Engineer: Which two chains are we discussing?

Analyst: The target is a response regulator transcription factor from Lactobacillaceae, possibly one domain of it: MKKVFQIMIVDDHPLIIDGLVHMFDTEADFEVVYTAEKSQDGLDFLAKNASIDLIIFDFRIPDMNGYDFAVQLGNLNYNGQAVLLTMVDDSSLLKKMNNIGISNIIFKSESMDKILSDIKEITYHNEAQFRSSISHNDNQFLTETEKIILTRISQGHHISLIALEMNMSSRSVKYRLTGIYSKLGALNRSQAIALAIKKQIIKL
The binder is a nanobody, numbered sequentially along the chain shown rather than by an antibody scheme: QVQLQESGGGLVQPGGSLRLSCAASGTTFRENAMGWYRQAPGKERELVASIYPDGRLRYAESVEGRFTISRDNVKNTLYLQMNSLKPEDTAMYYCRDRLTQSWGQGTQVTVSS

Predicted complex (target, then binder):
């Protein structure tokens, strides 16, 4: 029997929720099983139902913002995928969320087709982004997608070409590179490649 | 373990009405997203209508205005009221509990002149 990925959506904008639900209505691999306009309602549901594969959440929710929500996901030992869907394109926000284990960020300004494509990419990687601890979300284990990206970077490919080849946005590739550098403890591209080769994560 | 049992299908003339029922046994019925799906011969199963715990309702465009999904959380029963039935509504209708990924056995609806 083919697995159907269970999705929870947390966003205080009913029209965003309606759009996302509509987007998944025709997708056989995905099913929305819960929607919430308050972060606490999402957390309460999750505490009772540990089998949620994907959580899509907004940053600006009045009762509990997305940062605090993500911290609470860690406190609940949530081991599925969590995706921040945000209007904000702020590098300090991206770093802050990544530091607590949210590496999957999608911008609301993208088309629904692109949002769906990005969600499929995230889901099919089968990576748990959260740990039981907030203190360290640094995971030096690269996913297969991250290994491919870093390998293509080591071969001299431009980010736009990598994005095209991997059917993702250039923004998504850049964001994943930020996560790769963090996982390796690298300051730049050259150091990331060197560390990955030293650790036998990629080959030249 | 959730078990779902559909009833209320049958043969009806075009323009007629049927009410499908899905009796659920198990836990958390009121907290689960539920749906009605249908499958015509040789076609893929498609969503007809869904109901979410927050009261949000969704309908396939082809049935909107003619079908109404509802539930009784006391009886743990999901309903589909089908009005103004058309021959293209002929299918096996299935109840689904999305959280538990459970399916009923289905009930046949046939709309024939």

Engineer: Where does the nanobody sit?

Analyst: On a patch mixing acids with greasy residues. Target Asp18, Asp25, Glu31 and Glu37 supply negative charge; Val21, Val32, Val33 and Phe45 supply nonpolar surface. In the starting model, binder arginines 56, 58, 96 and 98 pair with those acids, while CDR1 and CDR2 side chains cover the valines. Every structure and every ranking here is computed; nobody has measured whether these designs bind.

Engineer: Take tyrosine 52 to leucine, in CDR2. How does that variant fare?

Analyst: Predicted binding is much stronger, so leucine 52 enters the running best. Tyr52 touches target Val21, Val32 and Thr35; Leu52 keeps only Val21. Elsewhere, binder Arg56 loses its salt bridge with Glu37 and Gln101 gains contact with Gln6. The contacts alone don't explain the gain, though a purely nonpolar side chain plausibly suits a patch rich in valine.

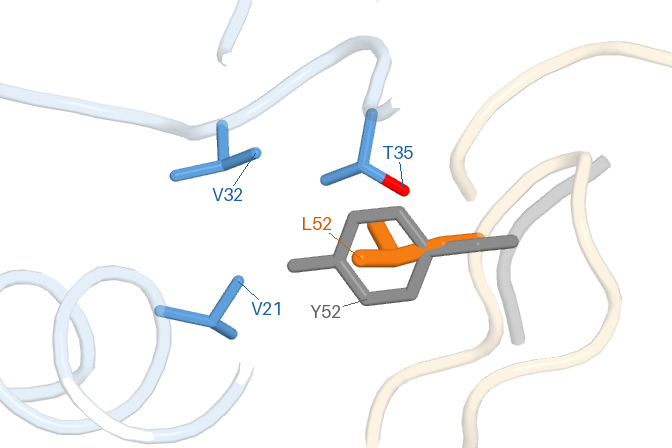
Close-up of tyrosine 52 to leucine near target Val21, Val32 and Thr35, with the old side chain gray, the new one orange and the target's residues blue. The close-ups each come from a single predicted structure, whose polar contacts are dashed; only those that persist from model to model count as bonds in the text.

Engineer: Next, two mutations together: aspartate 54 to glutamate in CDR2 and leucine 99 to isoleucine in CDR3. What does the pair do?

Analyst: The pair is favored by the calculation, and both mutations are carried forward. Asp54 hydrogen-bonds to target Thr35; Glu54 does too, adding a hydrogen bond to that residue's backbone and contact with Tyr34. Position 99 keeps its own backbone hydrogen bond to Gln6, but its side chain trades Phe45 and Asn49 for Val33. Glutamate's extra length may help it reach more of the target, yet the pair can't show which mutation matters.

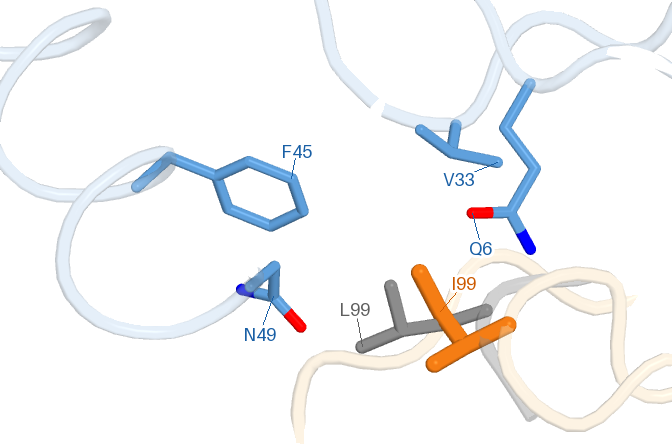
Close-up of leucine 99 to isoleucine, with target Gln6, Val33, Phe45 and Asn49 drawn.

Engineer: What about glutamine 101 to leucine, in CDR3?

Analyst: This one is predicted to bind much worse, and the running best stands. The Gln101 side chain hydrogen-bonds to the backbone of target Val4. Leu101 can't form that bond and rests against Gln6 instead. Losing a polar partner is the likely reason.

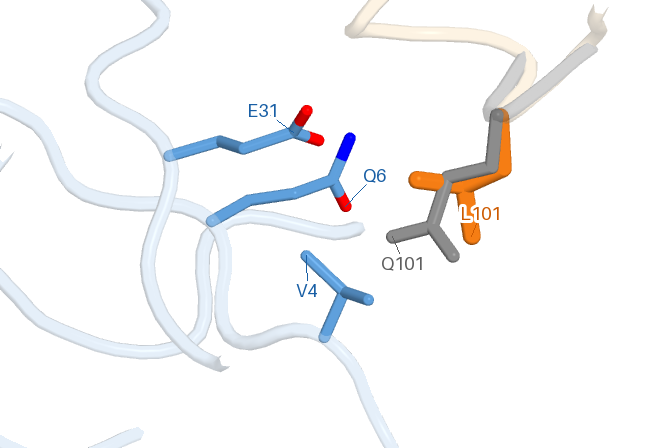
Close-up of glutamine 101 to leucine, with target Val4, Gln6 and Glu31 drawn.

Engineer: And arginine 56 to tyrosine, in CDR2?

Analyst: The modelled interface deteriorates, by a plain but not drastic margin, so arginine stays. Arg56 lies against target Ile17, forms a salt bridge with Asp18 and hydrogen-bonds to Thr35. Tyr56 still touches Ile17, adds Val21 and keeps a hydrogen bond to Asp18, but it has no positive charge to offer that acid. That missing charge probably outweighs the added nonpolar contact.

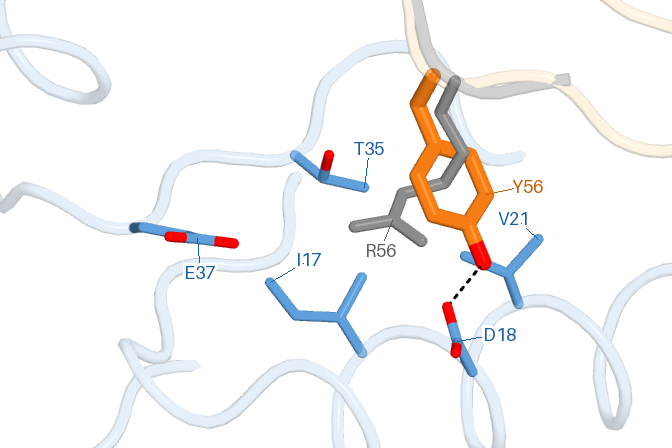
Close-up of arginine 56 to tyrosine, with target Ile17, Asp18, Val21, Thr35 and Glu37 drawn.

Engineer: Suppose two CDR2 positions change at once: leucine 52 to arginine and arginine 58 to lysine.

Analyst: Predicted binding is far weaker, and neither mutation is kept. In the running best, Leu52 covers target Val32, while Arg58 touches Val21 and His22, hydrogen-bonds to His22 and forms a salt bridge with Asp25. The model places neither new side chain reliably, so their contacts can't be read. A charge at 52 seems a poor match for a valine, but the loss can't be divided between the two.

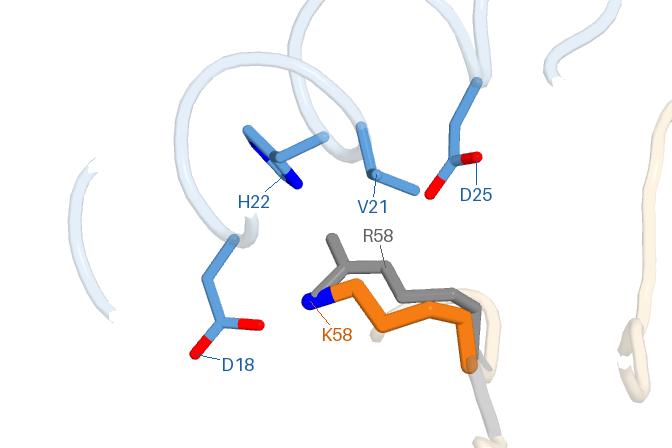
Close-up of arginine 58 to lysine, laid onto the earlier design's pose, with target Asp18, Val21, His22 and Asp25 drawn.

Engineer: Now arginine 30 to glycine, in CDR1.

Analyst: Essentially no change is predicted, and the running best keeps its arginine. Neither Arg30 nor Gly30 has a steady contact with the target, which fits the flat result: a positive charge seems to earn little here without a partner in reach.

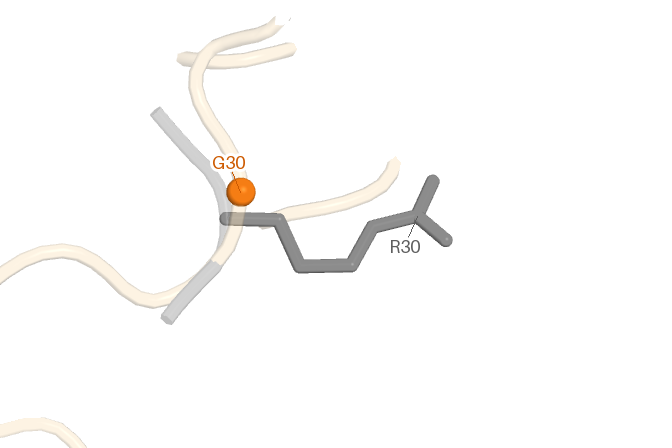
Close-up of arginine 30 to glycine, where no target residue is close enough to be drawn.

Engineer: Does arginine 58 to glutamate, on its own, tell us more about that position?

Analyst: It does: the variant is strongly disfavored by the calculation and is not adopted. Arg58's salt bridge with target Asp25 and its contacts with Val21 and His22 are the interactions at stake. Glu58 has no dependable modelled position, but a negative charge facing an aspartate would be expected to repel it.

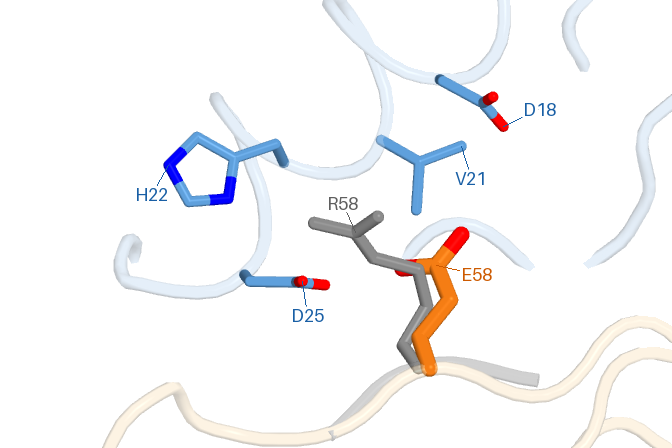
Close-up of arginine 58 to glutamate, laid onto the earlier design's pose, with target Asp18, Val21, His22 and Asp25 drawn.

Engineer: Another pair: leucine 52 to valine in CDR2 and arginine 98 to glutamine in CDR3.

Analyst: Predicted binding drops sharply, so both positions revert. Leu52 covers target Val32. Arg98 does more: its side chain forms a salt bridge with Glu31 and hydrogen-bonds to the backbone of Val32, while its own backbone bonds to Gln6. Neither replacement is placed with confidence. Glutamine can't supply arginine's charge, a plausible contributor, though valine 52 may share the blame.

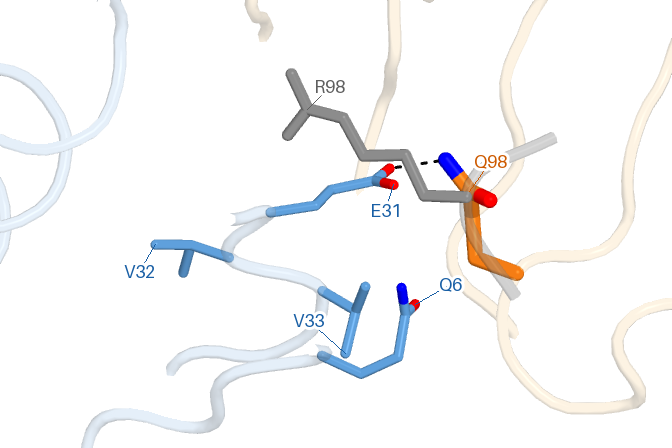
Close-up of arginine 98 to glutamine, with target Gln6, Glu31, Val32 and Val33 drawn.

Engineer: Alanine 33 to isoleucine, in CDR1, adds nonpolar bulk. What happens?

Analyst: The variant is predicted to bind far worse, and alanine remains. Ala33 sits against target Val33, and the model can't settle where Ile33 goes. The chemistry is still nonpolar, so size is the likelier problem: there may be no room for the larger side chain.

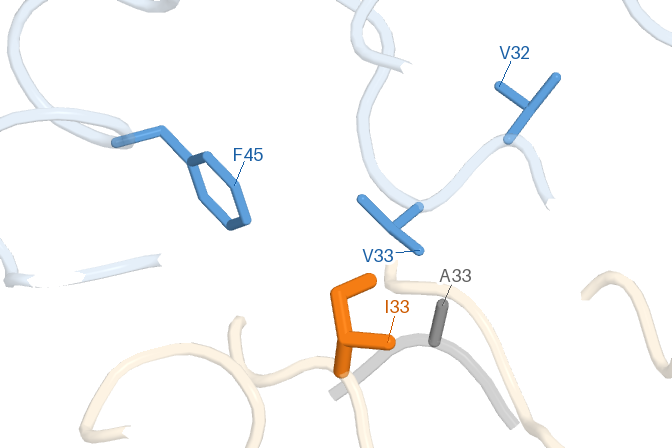
Close-up of alanine 33 to isoleucine, with target Val32, Val33 and Phe45 drawn.

Engineer: Then alanine 33 to glycine, together with arginine 98 to tyrosine?

Analyst: The modelled interface deteriorates badly, and the running best is unchanged. Glycine removes the small side chain that meets target Val33; tyrosine removes the charge that Arg98 pairs with Glu31. Neither new residue has a trustworthy pose. The missing charge is a reasonable suspect, but this pair doesn't isolate it.

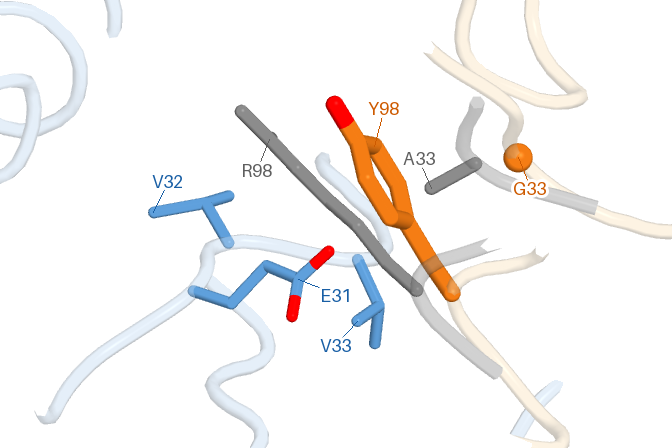
Close-up of arginine 98 to tyrosine and alanine 33 to glycine, with target Glu31, Val32 and Val33 drawn.

Engineer: Back to CDR3, with glutamine 101 to isoleucine.

Analyst: Much weaker binding is predicted, and glutamine is retained. Its side chain's hydrogen bond to the backbone of target Val4 is again what's at risk. Ile101 isn't confidently placed, but like leucine it has no polar group to replace that bond.

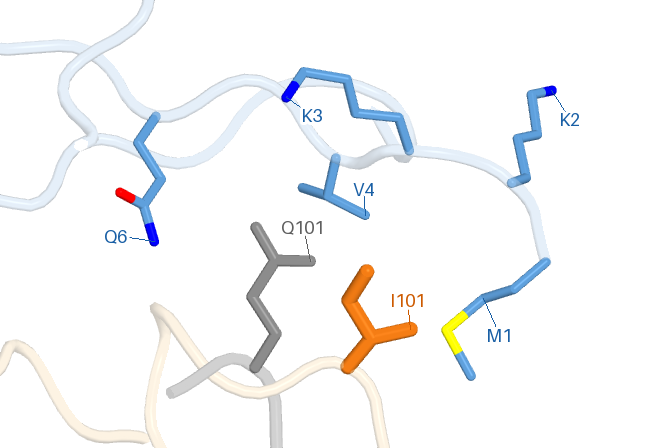
Close-up of glutamine 101 to isoleucine, laid onto the earlier design's pose, with target Met1, Lys2, Lys3, Val4 and Gln6 drawn.

Engineer: Phenylalanine 29 to valine, in CDR1?

Analyst: Predicted binding is stronger, and valine 29 joins the running best. Neither Phe29 nor Val29 steadily touches the target. The one recorded gain is elsewhere, where binder Ile99 now also meets Phe45. The smaller residue might act indirectly, through the shape of the loops, but the contacts don't establish that.

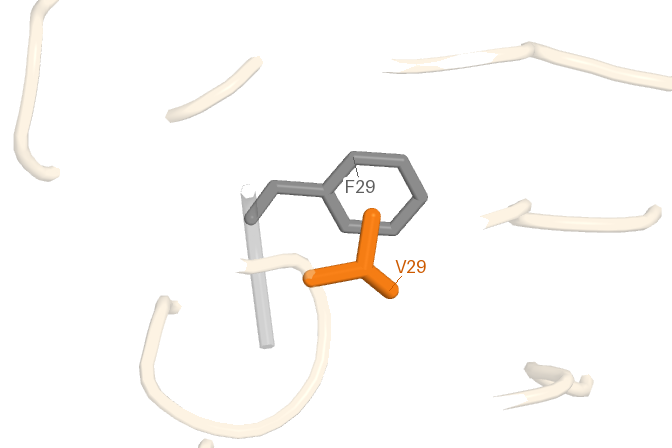
Close-up of phenylalanine 29 to valine, where no target residue is close enough to be drawn.

Engineer: How about glutamate 54 to glutamine, in CDR2, nearly the same size but uncharged?

Analyst: The calculation disfavors it heavily, so glutamate stays. Glu54 touches target Tyr34 and Thr35 and hydrogen-bonds to both the side chain and backbone of Thr35. Gln54 keeps to Tyr34, gaining a hydrogen bond there but losing those to Thr35. With size almost constant, the lost negative charge is the probable cause.

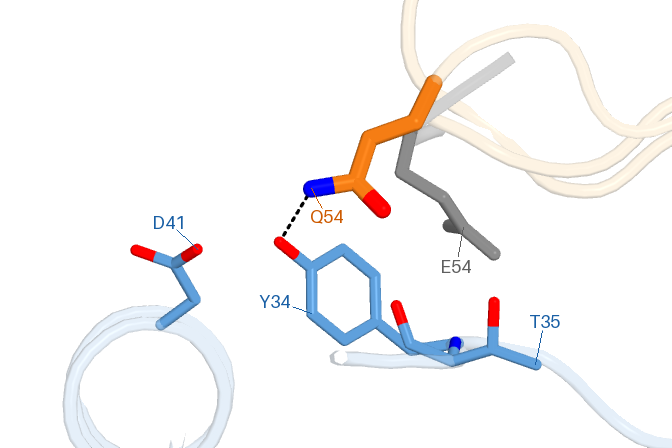
Close-up of glutamate 54 to glutamine, with target Tyr34, Thr35 and Asp41 drawn.

Engineer: And arginine 96 to asparagine, in CDR3?

Analyst: Predicted binding is far weaker, and arginine holds its place. Arg96 forms a salt bridge with target Glu31; the shorter, neutral Asn96 makes only marginal contact with it. Framework Leu47 also loses its contact with Asp25. The missing salt bridge is the simplest explanation.

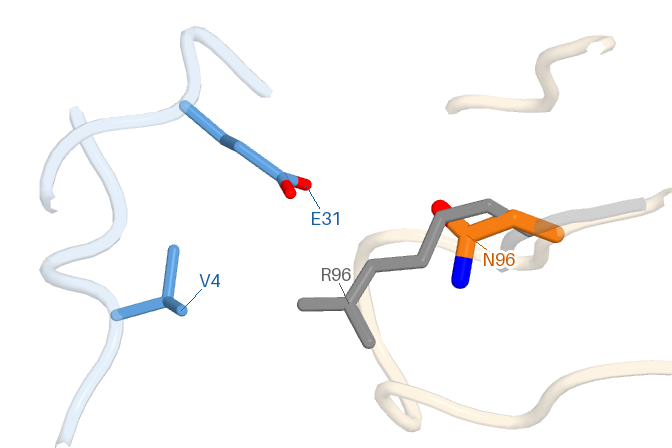
Close-up of arginine 96 to asparagine, with target Val4 and Glu31 drawn.

Engineer: One more double: leucine 52 to tyrosine, restoring the starting residue, and arginine 58 to tyrosine.

Analyst: The pair is predicted to bind much worse, and neither mutation is accepted. Leu52 now covers target Val32 and Val33, while Arg58 still pairs with Asp25 and contacts Val21 and His22. The model positions neither tyrosine reliably. Tyrosine at 58 brings no positive charge for the aspartate, but the two effects can't be separated.

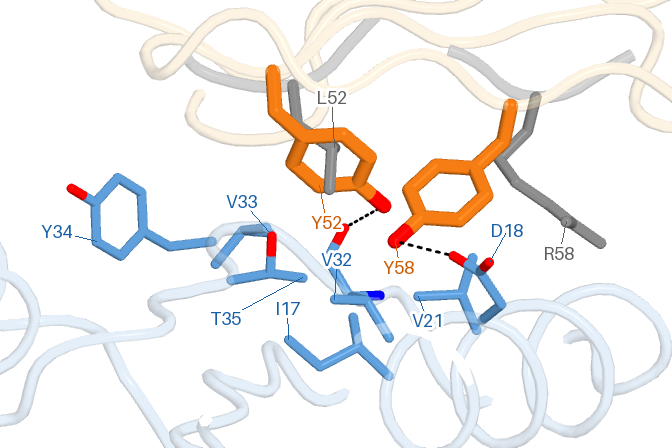
Close-up of arginine 58 to tyrosine and leucine 52 to tyrosine, with target Ile17, Asp18, Val21, Val32, Val33, Tyr34 and Thr35 drawn.

Engineer: So which design comes out on top?

Analyst: The one carrying valine 29, leucine 52, glutamate 54 and isoleucine 99, with much stronger predicted binding than the start: QVQLQESGGGLVQPGGSLRLSCAASGTTVRENAMGWYRQAPGKERELVASILPEGRLRYAESVEGRFTISRDNVKNTLYLQMNSLKPEDTAMYYCRDRITQSWGQGTQVTVSS

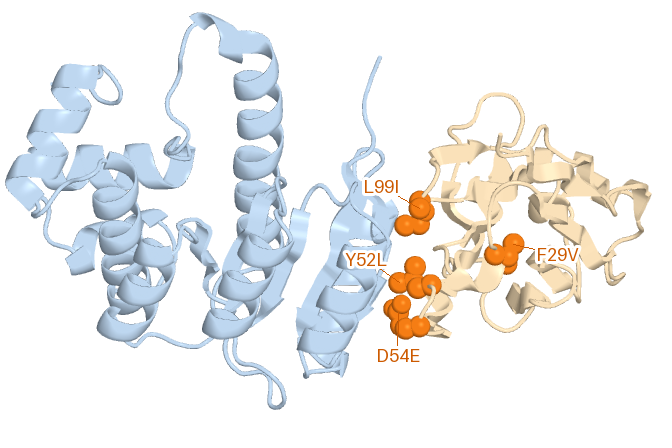
The whole final complex, with the target pale blue, the binder pale orange and the side chains that differ from the start shown as orange spheres.

Engineer: What does this target want from a binder?

Analyst: The predictions favor arginines set against its acids. Arg96 faces Glu31, and asparagine there is costly. Arg58 faces Asp25, and glutamate alone is enough to ruin the prediction; lysine and tyrosine also fail, but only alongside changes at 52. Arg98 also looks important, though both of its replacements came in pairs. Arg56, facing Asp18, is preferred to tyrosine by a smaller margin.

Engineer: And the uncharged positions?

Analyst: Position 101 needs glutamine's polar side chain for the backbone of Val4; leucine and isoleucine both fail. Position 33 favors small alanine over bulky isoleucine, while glycine remains unresolved. At 52, leucine beats tyrosine against the valines; arginine and valine were seen only in pairs.

Engineer: Is there anywhere a negative charge belongs?

Analyst: At 54, where glutamate meets Thr35 and glutamine falls well short. Glutamate's advantage over aspartate is less certain, because it arrived with isoleucine 99. Away from the contact surface, valine 29 helps for reasons the contacts don't show, and position 30 tolerates glycine. The things to avoid are neutralizing the arginines that face acids, putting greasy side chains at 101 and adding bulk at 33.